# Side-chain requirements of a nanobody directed at a phage tail protein

The target is a phage tail protein from Bifidobacterium, with the sequence: MSDVVSAVVYPGKLNLTAQQFEQIFGWQFSANTRVEATSPIVEWEDKKPTDKKKLFDGKPAYEARGLEAAALDPTTGEHELQVKGVKVRVRQPVSIPRWTAFVPEGNVTVTFSAFNGTLNCSVLVDNLVPVQRPQAK

The starting nanobody, numbered sequentially rather than by an antibody scheme, is: QVQLQESGGGLVQAGGSLRLSCAASGTTGIVINDGWYRQAPGKQREWVAGIDFQGIIRYADFVKGRFTISRDNAKNTVFLQMNSLKPEDTAVYYCNRIVVTNSGITNPWGKGTQVTVSS

Structure prediction before any mutation:
Amino acid sequence: MSDVVSAVVYPGKLNLTAQQFEQIFGWQFSANTRVEATSPIVEWEDKKPTDKKKLFDGKPAYEARGLEAAALDPTTGEHELQVKGVKVRVRQPVSIPRWTAFVPEGNVTVTFSAFNGTLNCSVLVDNLVPVQRPQAK
Amino acid sequence: QVQLQESGGGLVQAGGSLRLSCAASGTTGIVINDGWYRQAPGKQREWVAGIDFQGIIRYADFVKGRFTISRDNAKNTVFLQMNSLKPEDTAVYYCNRIVVTNSGITNPWGKGTQVTVSS
Repeated sequence: MSDVVSAVVYPGKLNLTAQQFEQIFGWQFSANTRVEATSPIVEWEDKKPTDKKKLFDGKPAYEARGLEAAALDPTTGEHELQVKGVKVRVRQPVSIPRWTAFVPEGNVTVTFSAFNGTLNCSVLVDNLVPVQRPQAK
Repeated sequence: QVQLQESGGGLVQAGGSLRLSCAASGTTGIVINDGWYRQAPGKQREWVAGIDFQGIIRYADFVKGRFTISRDNAKNTVFLQMNSLKPEDTAVYYCNRIVVTNSGITNPWGKGTQVTVSS
């Protein structure tokens, strides 16, 4: 009867709800410039991009280049800790204003791979929604 | 293969303290997250606290301030210090680890340890 959702792994993936993503990682995404995620990620052949869309669980995705992940200090809610090496992808084309923190909505797929001891991470979200800055306590 | 074993549970009066331990063995790969969860009878398992691969610690709203998660990487052990315990904290507590390996991610769970807080 427990509806405990273990992160399903296959291979290198965690399939999470937005709530689980917030609990486990707590990352928010923002950029210093407007981010336009309007070009679908494409397959590559012979080290060149093709015009064939790469599919993620049967659907295309868009790379939100320029978004950086940050994890707020949960004690204060105002201190941002930089999280490096995270690529952000979205299920729909989006335009993200600068200086605004965004969090996932819907399903979140986190993909990890390790190569020569280096951890690579991407986050694929159904949608990104803005948050307001928390007030000082 | 990764195996997790919780310990430190038991019966304690309200206002008391317990320290849970989660001993991990067989971990090969990069640990992404260590977490504590709990499940009371008739309720869904709920997240309590976690520490990620960068050392960032997070707590559920209901336990923040009373519980402290920590990790000793040398001993491959994760702890949950629980202070100011309330009857509402009565549950089986589970630890959980997420590990990236050459063949993917594994997400093992411990078998749980009972915590009972009496009035």

Nothing here is measured; all structures and outcomes are computed predictions.

## CDR3 and CDR2 at the target surface

The first variant puts valine in place of Ile98, a CDR3 residue that rests against target Leu14. Predicted binding goes down sharply, and the starting design remains the running best. The nanobody can no longer be placed reliably on the target. Valine is only one carbon smaller, which suggests that this hydrophobic contact needs the full reach of isoleucine.

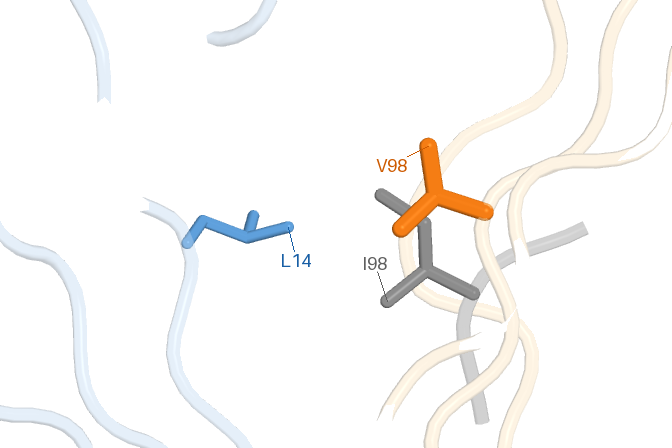
Valine (orange) in place of Ile98 (gray), with target Leu14 (blue). In every panel, a dashed line is a polar contact in that particular model; the text goes by what most predictions agree on, which may be fewer bonds.

Binder Ser103 only grazes target Pro11. If phenylalanine is introduced in place of Ser103, the predicted verdict is severe impairment, and the mutation is dropped. No dependable complex emerges, so the cause is uncertain, although a large ring may be hard to accommodate in this part of CDR3.

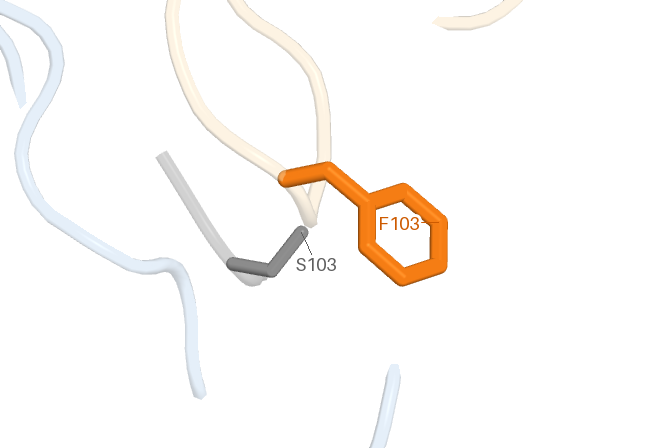
Phenylalanine in place of Ser103, with no target residue near enough to be drawn.

In CDR2, Gln54 lies against target Val83. Applied to this binder, phenylalanine in place of Gln54 is predicted to be detrimental, and glutamine stays. The ring still meets Val83, a seemingly suitable hydrophobic partner, so the contacts do not explain the loss.

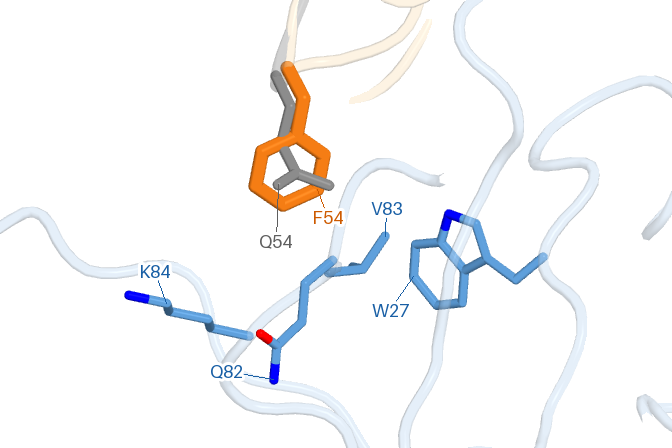
Phenylalanine in place of Gln54, with target Trp27, Gln82, Val83 and Lys84.

The next variant combines serine in place of Asn33, threonine in place of Asp52 and glycine in place of Gln54. Binder Asn33 contacts target Ile24 and hydrogen-bonds to its backbone, Asp52 skims target Ile24 and Trp27, and Gln54 meets target Val83. Together the changes decrease predicted affinity, and none is kept. Thr52 gains contact with target Phe25, but Ser33 loses the hydrogen bond and scarcely reaches Ile24, while Gly54 has no stable partner. The losses may outweigh the gain, though no single mutation can be blamed.

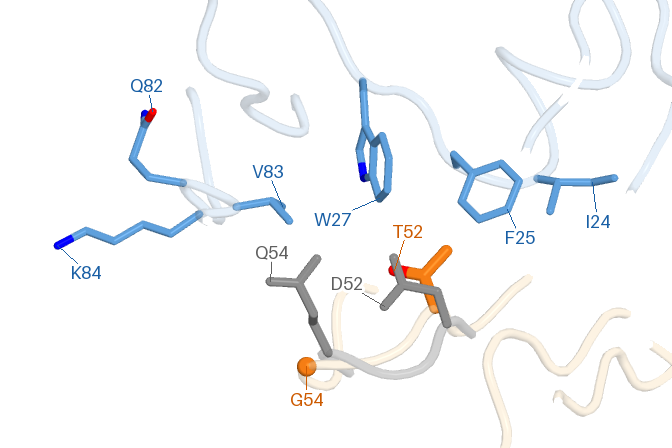
Threonine in place of Asp52 and glycine in place of Gln54, with target residues including Ile24, Phe25, Trp27 and Val83.

Back in CDR3, Gly104 lightly brushes target Pro11 and Gly12. Glutamine in place of Gly104 renders the modelled binder far less sticky toward the target, and is discarded. The prediction settles on no clear arrangement. The binder loop may need glycine's small size or backbone freedom here.

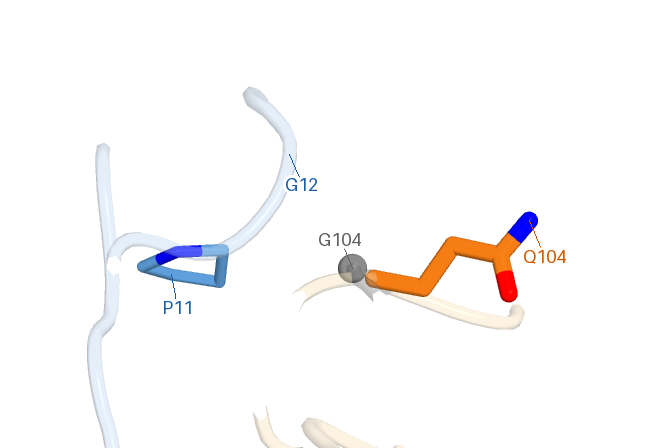
Glutamine in place of Gly104, with target Pro11 and Gly12.

Binder Thr106 has no lasting contact with the target. Per the model, methionine in place of Thr106 probably impairs recognition, so the starting design still stands. Methionine finds no partner either, but the nanobody shifts, bringing its Ile30 and Val100 against target Tyr10. These added contacts leave the decline unexplained.

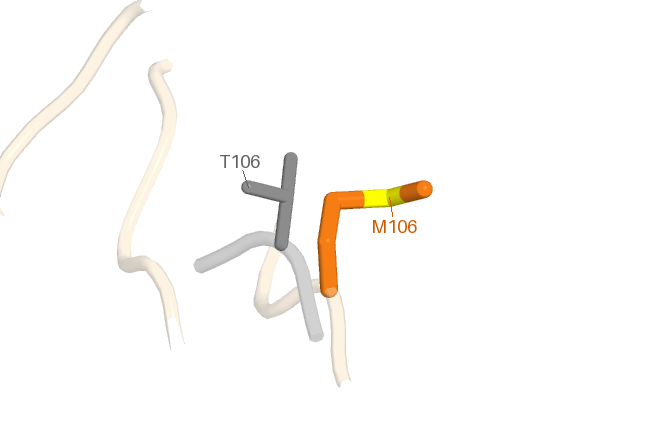
Methionine in place of Thr106, with no target residue within drawing distance.

## The aromatic patch and its surroundings

Phe53 of CDR2 sits against target Trp27 and Leu119. With tyrosine in place of Phe53, predicted binding goes up, and this variant becomes the running best. Tyr53 keeps both partners and also reaches target Phe112, although binder Ile56 loses contact with target Leu81. Tyrosine preserves the aromatic ring and extends it by a hydroxyl group, which plausibly fills this patch more completely.

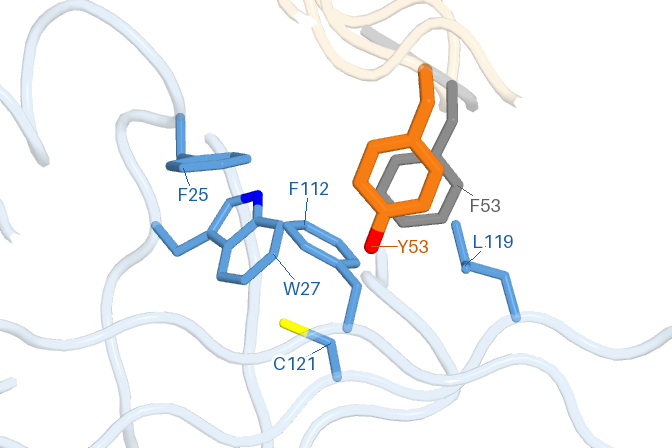
Tyrosine in place of Phe53, with target Phe25, Trp27, Phe112, Leu119 and Cys121.

With Tyr53 carried forward, the next mutation falls on binder Ile57, which leans on target Pro74. If lysine is introduced in place of Ile57, the computed verdict is essentially no change, and the running best keeps isoleucine. Lysine makes only glancing contact with Pro74, suggesting that close packing here contributes little.

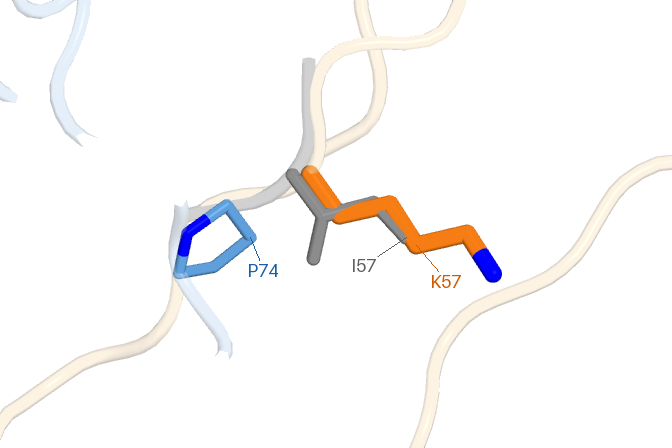
Lysine in place of Ile57, with target Pro74.

Another variant carries tryptophan in place of Ile32, leucine in place of Tyr53 and leucine in place of Ile105. In the running best, Ile32 contacts target Phe25 and Phe112, Tyr53 contacts target Trp27, Phe112 and Leu119, and Ile105 lies along target Gly12, Lys13 and Leu14. The combination is predicted to be highly detrimental and is set aside. It yields no trustworthy binding geometry. Reshaping three packed side chains may spoil the fit, but their separate effects are unknown.

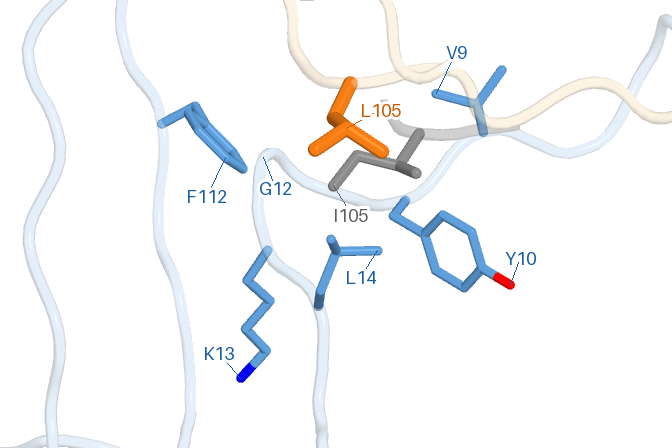
Leucine in place of Ile105, with target residues including Gly12, Lys13, Leu14 and Phe112.

Lysine in place of Ile30, methionine in place of Asp52 and valine in place of Ile105 are also tried together. Binder Ile30 rests on target Leu119, Asp52 grazes target Ile24, Phe25 and Trp27, and Ile105 follows the target from Gly12 to Leu14. The changes greatly decrease computed affinity and are not retained. Lys30 still meets Leu119, Met52 settles against Phe25 and Trp27, and Val105 exchanges target Lys13 for target Phe112. A charge beside leucine or a shorter side chain at binder position 105 could be costly, but neither is isolated.

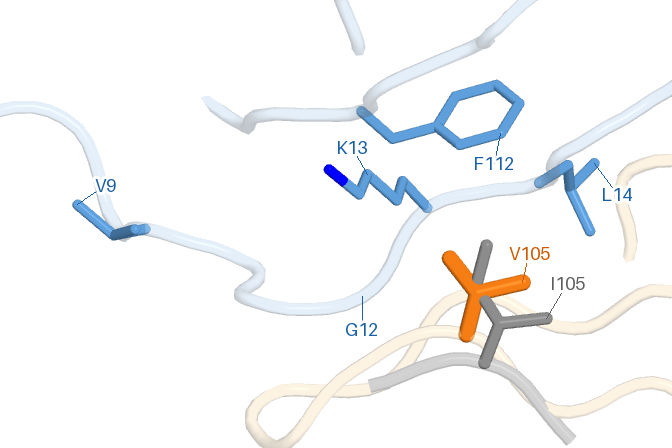
Valine in place of Ile105, with target Val9, Gly12, Lys13, Leu14 and Phe112.

Ile32 of CDR1, which contacts target Phe25 and Phe112, is then changed alone. Methionine in place of Ile32 is expected to render the binder much less sticky, so isoleucine stays. The complex cannot be modelled with confidence. Since methionine is also hydrophobic, the site probably prefers a compact, branched shape, a reading consistent with the variant containing Trp32.

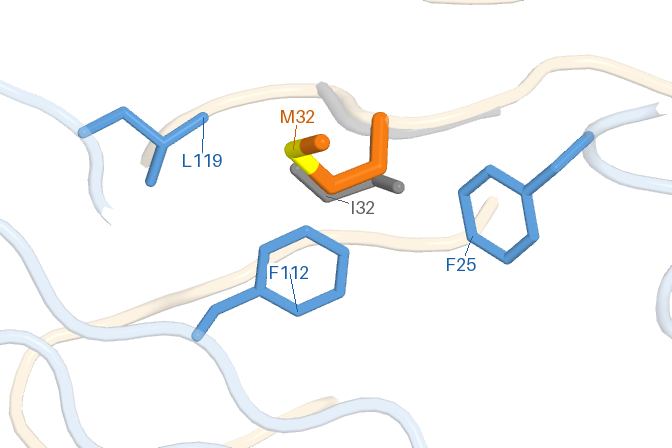
Methionine in place of Ile32, with target Phe25, Phe112 and Leu119.

## The CDR loops around target Tyr10, Pro11 and Val83

The next variant joins lysine in place of Ile57 with serine in place of Thr101 and aspartate in place of Asn102. Binder Ile57 contacts target Pro74, whereas neither CDR3 residue touches the target consistently. Per the model, the combination probably enhances recognition by a wide margin, and it becomes the running best.

Lys57 skims Pro74, and Ser101 and Asp102 just reach target Tyr10 and Pro11. The nanobody shifts so that its Ile30 and Val100 meet Tyr10 and its Ile56 regains target Leu81. Meanwhile, binder Asn33 loses its hydrogen bond and binder Tyr53 leaves target Phe112. The earlier neutrality of Lys57 points toward the CDR3 pair, but no mutation can be credited individually. Repositioning may improve the overall packing, although the same Tyr10 contacts accompany a decline with Met106 and so cannot be sufficient.

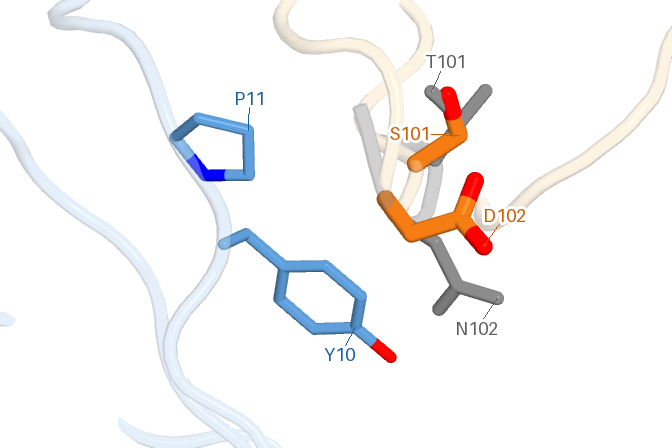
Aspartate in place of Asn102 and serine in place of Thr101, with target Tyr10 and Pro11.

In this new running best, Gln54 only brushes target Trp27 and Val83. With glutamate in place of Gln54, predicted binding goes down steeply, and glutamine is retained. Glu54 makes faint contact with target Lys84, and the nanobody moves. Its Asn33 recovers the hydrogen bond, but its Ile30 and Val100 leave target Tyr10 and its Ile105 leaves target Phe112. Any attraction between the opposite charges apparently fails to repay the lost packing.

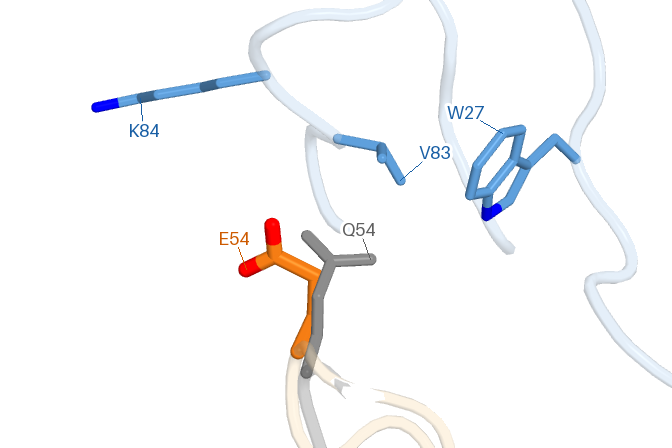
Glutamate in place of Gln54, with target Trp27, Val83 and Lys84.

Binder Ser103 still lies at the fringe of target Pro11. If phenylalanine is introduced in place of Ser103 on this background, the predicted verdict is impairment, and serine stays. The ring finds no steady partner. Binder Asn33 regains its hydrogen bond, and target Phe112 gains binder Tyr53 while losing binder Ile105. As in the starting design, the bulky ring may disturb CDR3 without contributing a contact of its own.

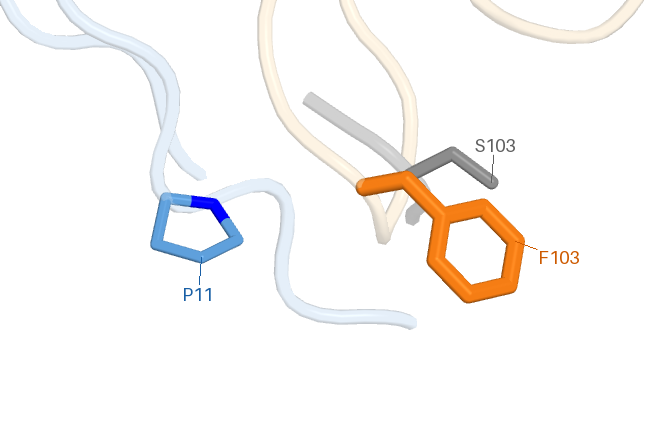
Phenylalanine in place of Ser103, with target Pro11.

A further variant has threonine in place of Ile30, tryptophan in place of Tyr53 and serine in place of Gly104. Binder Ile30 bridges target Tyr10 and Leu119, Tyr53 contacts target Trp27 and Leu119, and Gly104 grazes target Pro11. The set is predicted to be strongly detrimental and is not adopted. As the nanobody shifts, Trp53 adds target Val83, binder Ile32 gains Leu119 and the hydrogen bond from binder Asn33 returns. However, Thr30 trades both partners for a light touch on target Ala114, Ser104 merely skims target Gly12, and binder Val100 leaves Tyr10. Lost hydrophobic packing is a plausible cause, though the mutations cannot be separated.

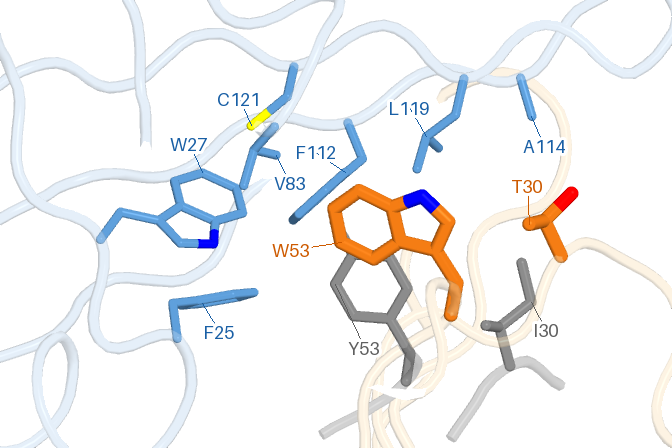
Tryptophan in place of Tyr53 and threonine in place of Ile30, with target residues including Trp27, Val83, Ala114 and Leu119.

## The interface as a whole

The overall best design carries Tyr53, Lys57, Ser101 and Asp102. It is predicted to bind far better than the start, and its interface is modelled with confidence.

Its sequence is: QVQLQESGGGLVQAGGSLRLSCAASGTTGIVINDGWYRQAPGKQREWVAGIDYQGIKRYADFVKGRFTISRDNAKNTVFLQMNSLKPEDTAVYYCNRIVVSDSGITNPWGKGTQVTVSS

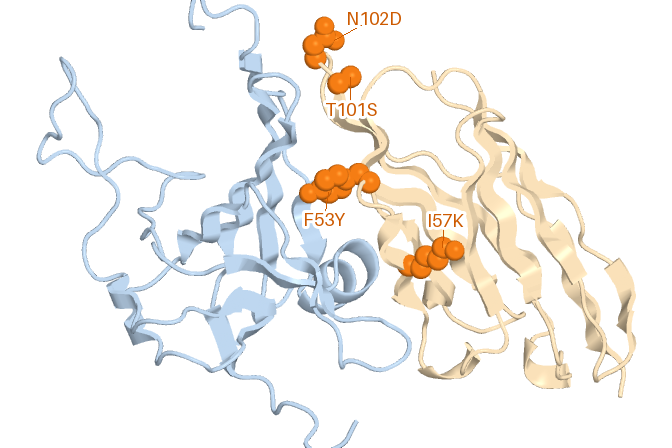
The whole final complex, with the target pale blue, the binder pale orange and the side chains that differ from the start as orange spheres.

The predictions favor a largely hydrophobic interface of closely fitted side chains. Branched aliphatic residues carry much of it: binder Ile30 on target Tyr10 and Leu119, Ile32 on target Phe25 and Phe112, and Ile56 on target Ala71 and Leu81. In CDR3, Ile98 meets target Leu14 and Ile24, Val100 meets target Tyr10 and Phe112, and Ile105 covers target Gly12 to Leu14 and Phe112. Tyrosine is favored at binder position 53, against target Trp27 and Leu119. Binder Asn33, Trp47 and Arg58 line the target helix, with Arg58 hydrogen-bonding to the backbone of target Glu22.

Around this core, the predictions favor keeping the binder's Gln54, Ser103, Gly104 and Thr106, and adopting Lys57, Ser101 and Asp102 as a set. They disfavor shortening Ile98, exchanging Ile32 for flexible methionine, placing phenylalanine or glutamate at position 54, and adding bulk at positions 103, 104 or 106. Added contacts alone are a poor guide, since several variants gain them and still lose predicted affinity.